Researcher: The target is a putative sensory transduction regulator from Actinomycetes: MSAEAAARAAVERCLAEAGVDFESPSPGSYLVRLPGRRKLATWTWLVVGAHSVKVEAFFCRRPDENHAAFYRWLLEKNARMYGVRFALDPIGDVYLTGHIAHAAVGDDEVDRVLGAVLEYSDDYFNPALELGFGTAIRKEWAWRTSRGESTRNLEAFRHLAEPAE

The starting nanobody, numbered sequentially along its chain, is: EVQLVESGGGLVQAGGSLRLSCAASGFTISTGNMYWYRQAPGKEREWVAAIDFNGFTIYADSVKGRFTISRDNSKNTVYLQMNSLKPEDTAVYYCNVERYGRAGYYENYWGQGTQVTVSS

Modelled complex:
Amino acid sequence: MSAEAAARAAVERCLAEAGVDFESPSPGSYLVRLPGRRKLATWTWLVVGAHSVKVEAFFCRRPDENHAAFYRWLLEKNARMYGVRFALDPIGDVYLTGHIAHAAVGDDEVDRVLGAVLEYSDDYFNPALELGFGTAIRKEWAWRTSRGESTRNLEAFRHLAEPAE
Amino acid sequence: EVQLVESGGGLVQAGGSLRLSCAASGFTISTGNMYWYRQAPGKEREWVAAIDFNGFTIYADSVKGRFTISRDNSKNTVYLQMNSLKPEDTAVYYCNVERYGRAGYYENYWGQGTQVTVSS
Repeated sequence: MSAEAAARAAVERCLAEAGVDFESPSPGSYLVRLPGRRKLATWTWLVVGAHSVKVEAFFCRRPDENHAAFYRWLLEKNARMYGVRFALDPIGDVYLTGHIAHAAVGDDEVDRVLGAVLEYSDDYFNPALELGFGTAIRKEWAWRTSRGESTRNLEAFRHLAEPAE
Repeated sequence: EVQLVESGGGLVQAGGSLRLSCAASGFTISTGNMYWYRQAPGKEREWVAAIDFNGFTIYADSVKGRFTISRDNSKNTVYLQMNSLKPEDTAVYYCNVERYGRAGYYENYWGQGTQVTVSS
């Protein structure tokens, strides 16, 4: 059995044992739904290549503003992250991406990396939005308040809507 | 204002089929991830199927091979085709959207639900 074939088998076994929902749209590619607390799901690709399993999950769209601070923040977080890191795609959207060497693809490592993806996606989302979308968040809060519409989806950003103290 | 309205539920015998619809207003469905959830009496709401903004689909193991999620962007509507229905599929089915609003933040909206009852 080739290292690539063994890695496919290990990934499939780990996904089934973890009880995560996934589909395989083509051989060696797996789209995984990771349910979160703040987000309903983090959609994560696992792609078995010749030398490693690539991990990739969309995090947030390209920031509107505060680009230097936003990208610095991502780099600072990358230094402490396990298995994956923030990266930009060609249009500036932010992804969590990483690789698992075939030799490390065991039941524990796939699950550990998926847990990390979910944790970072879920925990870092709101702070990232505050940095890159603060102006738009303040405007949306004001707009919804002026129309008597719910601000439930903005509750994490209430401190941005209130006057500075 | 985002609104999601489910329809197409009803009573059906085991082995039968139903097609649920979720008509969306206040946003364009191709810009978000759309989900079907269900909740049986006395149970927690559980996820059933999803379609992302690129059109990729994922299903819960309990419905894989029997249910198909799809969308029609021209009607701004998401569908759930449910085949080979079983009594355990009996539940209120909810449509949900996950998308990024104008401020880039995560938005989560639910429909009111449509009842599906599968008799044995």

Modeller: All structures and effects here are computed predictions, not measurements.

Researcher: Is Y106I bad news for binding?

Modeller: No, it's predicted to be very good news, and this candidate becomes the incumbent. In CDR3, tyrosine rests against target K39 and F125 and hydrogen-bonds to the backbone of target L40. Isoleucine gives up the bond but keeps the packing, while binder E98 gains contact with K39 and L40. A more compact side chain may let the loop settle better.

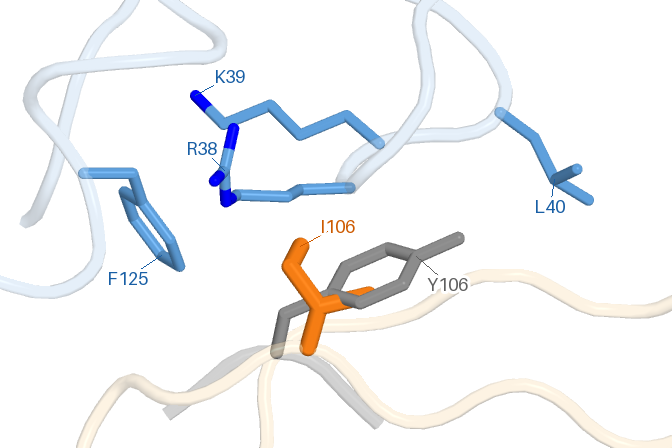
Y106I beside target R38, K39, L40 and F125, with the old side chain gray, the new one orange and target residues blue. Only one of the repeated predictions is pictured each time, with dashes for its possible hydrogen bonds; only those that persist from model to model count as bonds in the text.

Researcher: Would R102Q strengthen the binder's grip?

Modeller: No, it greatly weakens the predicted grip. Both residues at this CDR3 position make a backbone hydrogen bond to target R61. Binder W110 loses contact with target L40, but the contacts don't explain so large a drop.

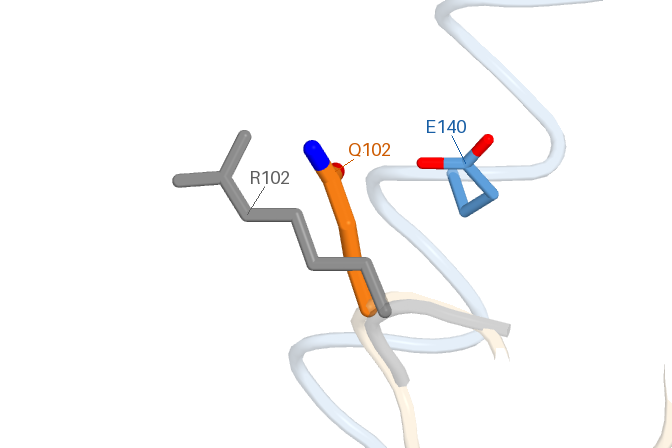
R102Q with target E140.

Researcher: Does Y100Q make this a weaker binder?

Modeller: Yes, a far weaker one, as modelled. This CDR3 tyrosine lies against target F58 and F125. Glutamine keeps F125 but trades F58 for target C60 and R61, hydrogen-bonding to the latter's backbone. That bond seems a poor substitute for a ring among aromatic neighbours.

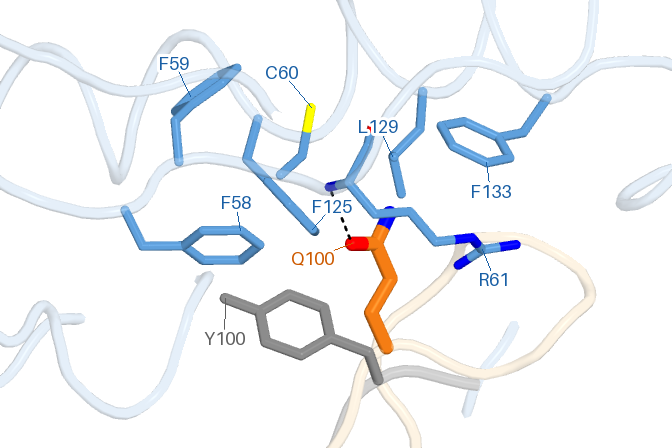
Y100Q among target F58, C60, R61 and F125.

Researcher: Assume Y100T+R102Q+Y109F is introduced. Is binding predicted to drop?

Modeller: Yes, it's predicted to drop steeply. No reliable binding pose emerges, so the new contacts are unknown. Within CDR3, Y109 only grazes the target, whereas Y100 meets target F58 and F125. Losing that ring may hurt, but R102Q is also costly alone, so the blame can't be divided.

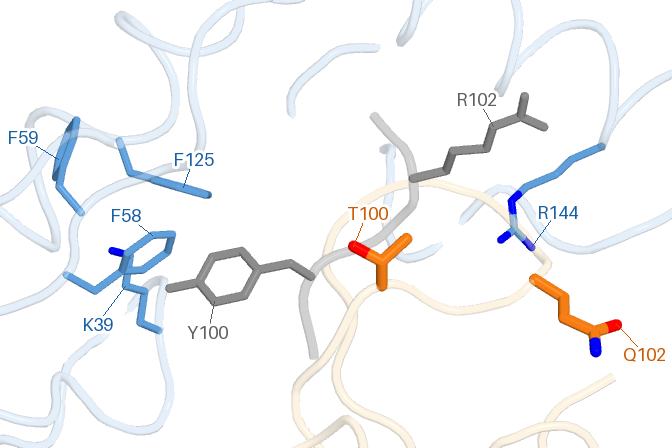
Y100T and R102Q overlaid on the incumbent's pose, near target K39, F58 and F125.

Researcher: Is M34L bad news for the interaction?

Modeller: Yes, the prediction is worse. Neither residue at this CDR1 position keeps a steady contact with the target. Binder E98 loses its hydrogen bond to the backbone of target A41, which suggests an indirect effect on how the loops sit.

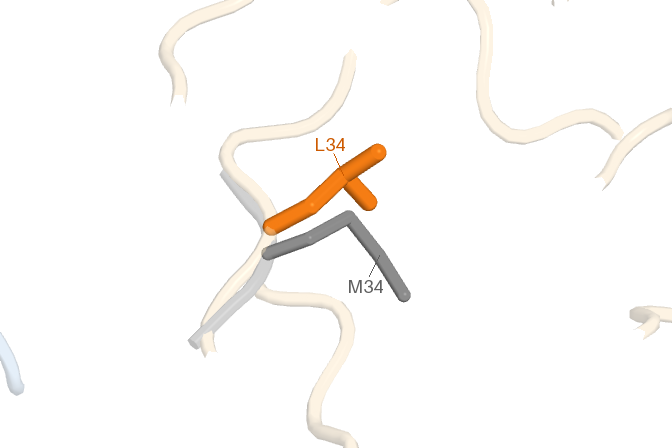
M34L, with no target residue close enough to draw.

Researcher: Would Y35E tighten the hold on the target?

Modeller: No, predicted binding stays roughly where it is, and the incumbent remains. The CDR1 tyrosine touches target A41 and W43, hydrogen-bonding to W43. Glutamate instead forms a salt bridge with target R33, which also gains a hydrogen bond from binder Y37. It looks like an even exchange.

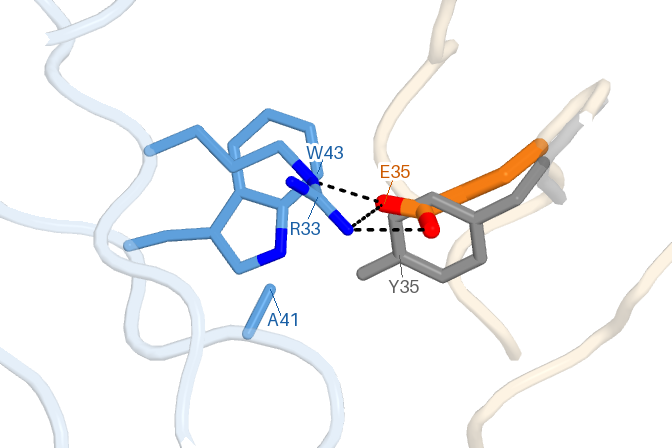
Y35E with target R33, A41 and W43.

Researcher: Does Y35L+I58M+I106Y give a weaker binder?

Modeller: Yes, it's expected to be much weaker. Leucine loses the contacts with target A41 and W43, while methionine in CDR2 keeps isoleucine's partners and adds target V32. With tyrosine back at 106, binder E98 loses its bonds to the backbone of target L40 and A41. Undoing Y106I plausibly contributes, though this candidate doesn't isolate it.

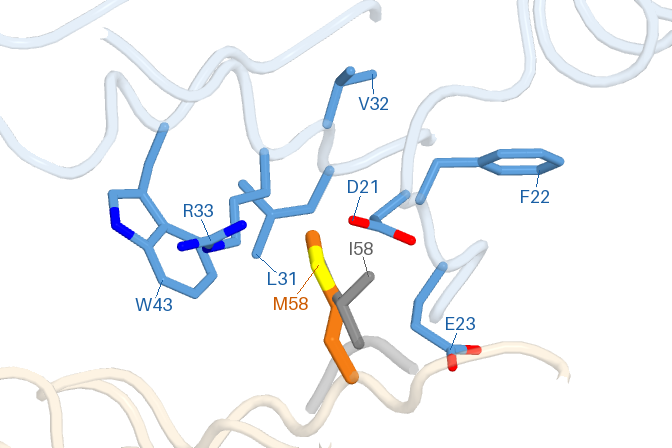
I58M among target D21, F22, E23, L31, V32, R33 and W43.

Researcher: Suppose N33D+R102V+E107T goes in. Does predicted binding fall?

Modeller: Yes, it's predicted to fall a long way, and the binder can't be placed with confidence. In the incumbent, CDR1 residue N33 just brushes target W43, R102 bonds through backbone to target R61, and CDR3 residue E107 pairs with target R144. Threonine can't keep that salt bridge, which is one possible cause among several.

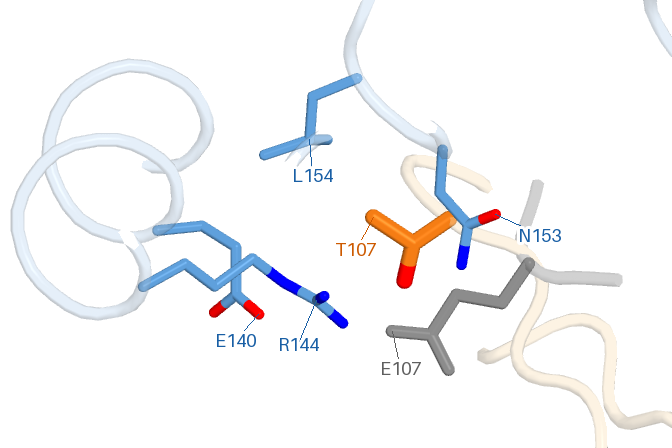
E107T near target E140, R144, N153 and L154.

Researcher: Is Y105L bad news for binding?

Modeller: Yes, computed binding is weaker. This CDR3 tyrosine hydrogen-bonds to target E140 and R144 and sits against E140, N153 and L154. Leucine keeps L154 and reaches target F157 but loses the rest. Either the ring or its hydroxyl could be what is missed.

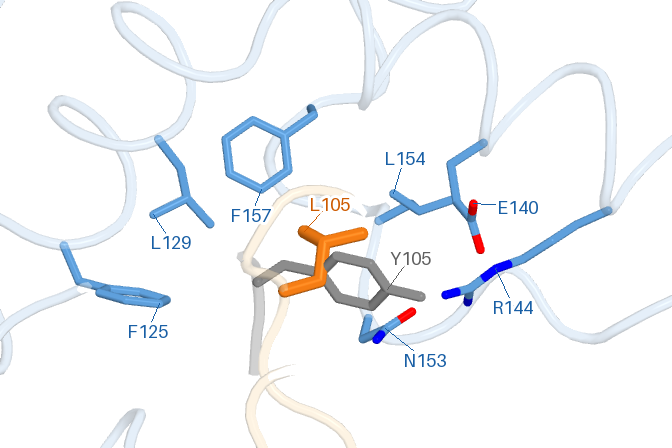
Y105L with target E140, R144, N153, L154 and F157.

Researcher: Would D52I+Y100Q+G104L strengthen the grip?

Modeller: No, the modelled grip is much weaker, with no dependable pose. In the incumbent, D52 in CDR2 meets target W43, and G104 in CDR3 skims target R61, F125 and L129. Y100Q is very damaging alone, so this says little about the other two changes.

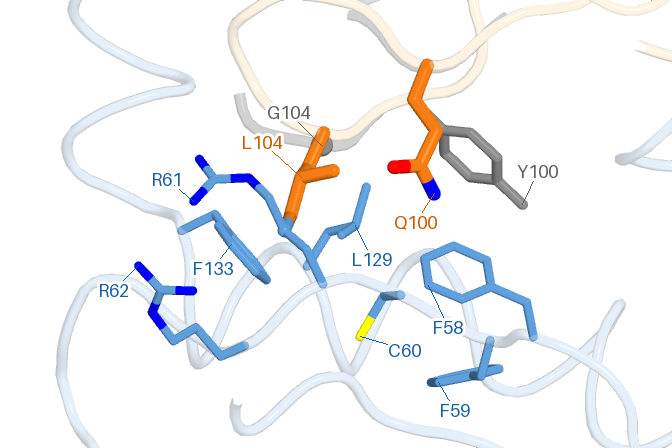
G104L and Y100Q near target F58, R61, L129 and F133.

Researcher: Does T57L make the binder weaker?

Modeller: Not weaker, just about equivalent in the prediction, so it isn't kept. Both side chains at this CDR2 position scarcely reach target E23, which probably leaves little to gain or lose.

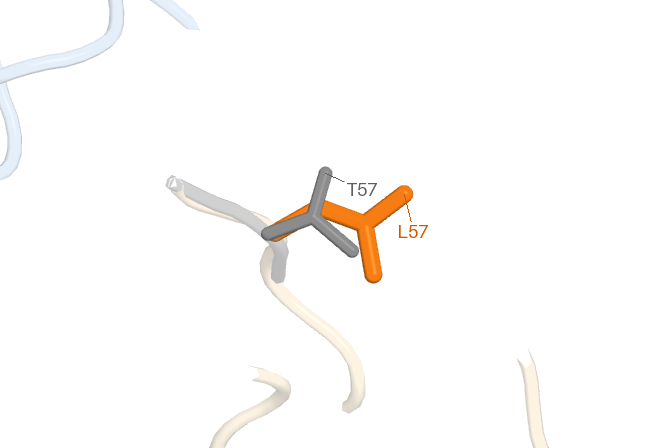
T57L, with no target residue near enough to show.

Researcher: Assume F56K+Y105N+E107D is introduced. Is binding expected to drop?

Modeller: Yes, it's expected to drop sharply, leaving the pose uncertain. The candidate removes the CDR2 ring lying on target P25, L31 and W45, and the CDR3 ring beside target E140 and L154. It also shortens the acid paired with target R144. Any of these might matter.

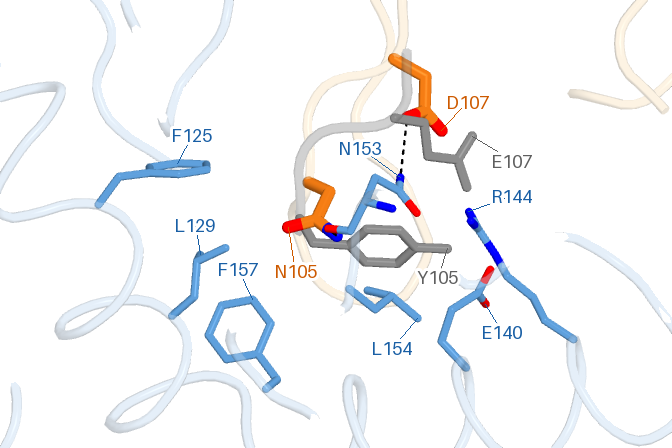
Y105N and E107D near target E140, R144, N153 and L154.

Researcher: Is I58V bad news for the binder?

Modeller: Yes, very bad news for predicted binding. The isoleucine spans target D21, F22, E23, L31, R33 and W43. Valine, one carbon smaller, may underfill that patch, but there is no trustworthy pose to confirm it.

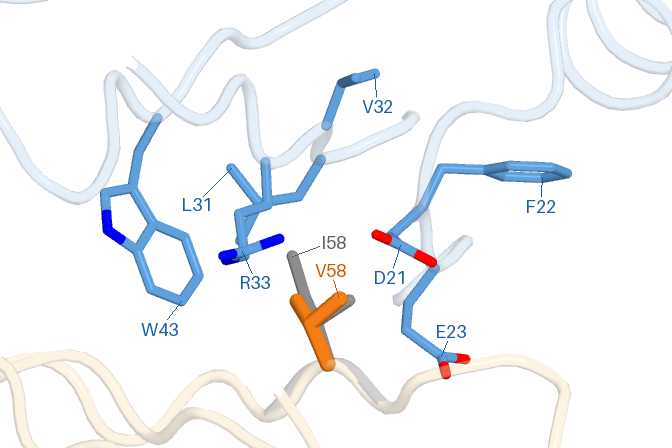
I58V overlaid on the incumbent's pose, among target D21, F22, E23, L31, R33 and W43.

Researcher: Would Y35E+D52I+R102Q strengthen the hold?

Modeller: Yes, it strengthens predicted binding, and all three changes join Y106I in the new incumbent. E35 again swaps target A41 and W43 for the salt bridge with target R33. I52 keeps aspartate's contact with W43 and adds target L31, and Q102 retains the backbone bond to target R61.

A nonpolar side chain plausibly suits L31 and W43 better than a charged one. Still, D52I never appears alone, and singly Y35E is neutral and R102Q very harmful, so the credit belongs to the combination.

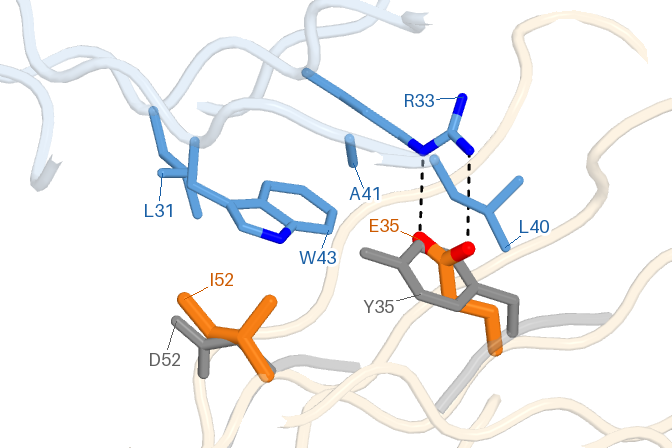
Y35E and D52I with target L31, R33, L40, A41 and W43.

Researcher: Does I52P+Y105F+I106V make a weaker binder?

Modeller: No, it's computed to be roughly equivalent, so the incumbent stands. Proline keeps target W43 but loses L31, and valine keeps target F125 but loses K39, which binder Y100 picks up. Phenylalanine lacks tyrosine's hydrogen bonds yet preserves its packing and adds target F157. Set beside Y105L, this suggests the ring matters more than the hydroxyl, although the changes could offset each other.

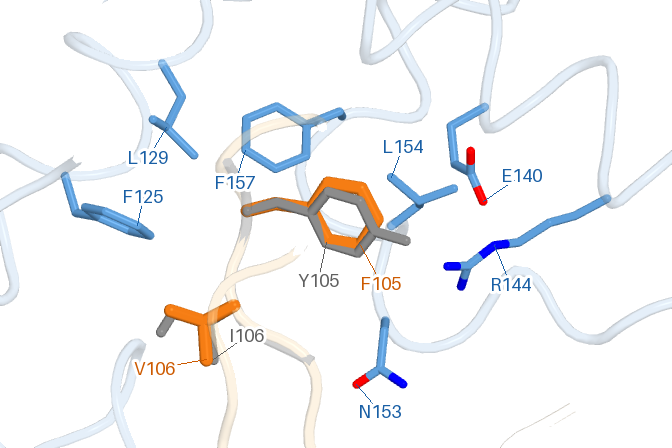
Y105F and I106V with target F125, E140, R144, L154 and F157.

Researcher: Suppose F56L goes in. Is binding predicted to drop?

Modeller: No, it's predicted to stay about level, and F56 is retained. Leucine covers target P25 and W45 as phenylalanine does, so a nonpolar side chain seems sufficient here even without a ring.

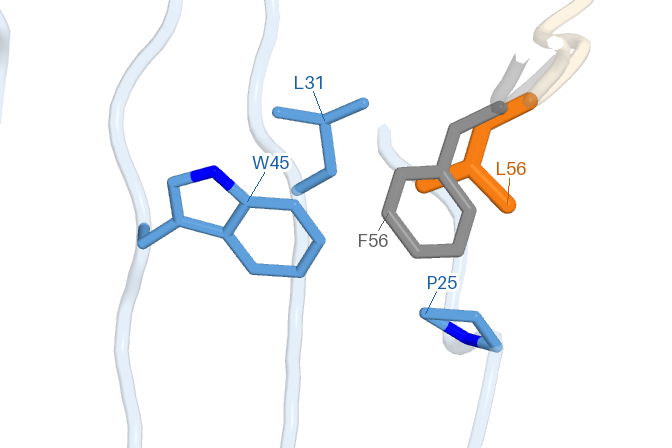
F56L beside target P25, L31 and W45.

Researcher: Is I52M+F56L+G104R bad news for binding?

Modeller: Yes, the prediction is far worse. M52 and L56 preserve the existing packing. Where glycine hardly meets the target, arginine presses against target R61 and F133 and forms a salt bridge with target D64. However, binder E98 loses target K39 and its backbone bond to L40, and binder I58 loses target D21. The bulky arginine may displace CDR3, though its effect isn't isolated.

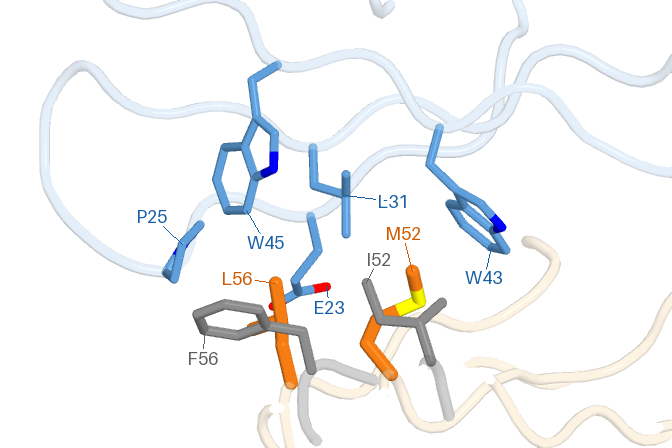
F56L and I52M with target E23, P25, L31, W43 and W45.

Researcher: Which design comes out best overall?

Modeller: The incumbent, Y35E+D52I+R102Q+Y106I, is predicted to bind far better than the start. Its sequence is: EVQLVESGGGLVQAGGSLRLSCAASGFTISTGNMEWYRQAPGKEREWVAAIIFNGFTIYADSVKGRFTISRDNSKNTVYLQMNSLKPEDTAVYYCNVERYGQAGYIENYWGQGTQVTVSS

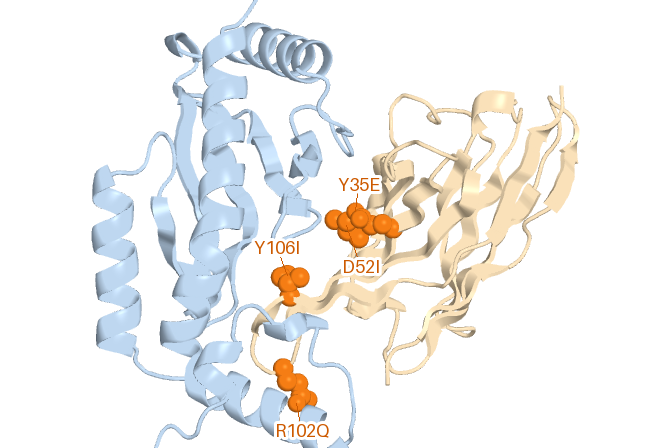
The whole final complex, with the target pale blue, the binder pale orange and side chains that differ from the start as orange spheres.

Researcher: What does this target want from a binder?

Modeller: In CDR3, the predictions favor an aromatic ring at 100 against target F58 and F125, another at 105 against target E140, N153 and L154, and a compact branched residue at 106 beside target K39 and F125. Binder E98 bonds to the backbone of target L40 and A41, and binder E107 pairs with target R144, though neither is changed alone.

In CDR2, they favor isoleucine at 58 and a nonpolar residue at 56 for target P25 and W45. Isoleucine at 52, on target L31 and W43, is favored in company with Q102 and with E35, which faces target R33.

They argue against polar replacements at 100, valine at 58, leucine at 34 or 105, tyrosine at 106, R102Q by itself and, more tentatively, bulk at 104.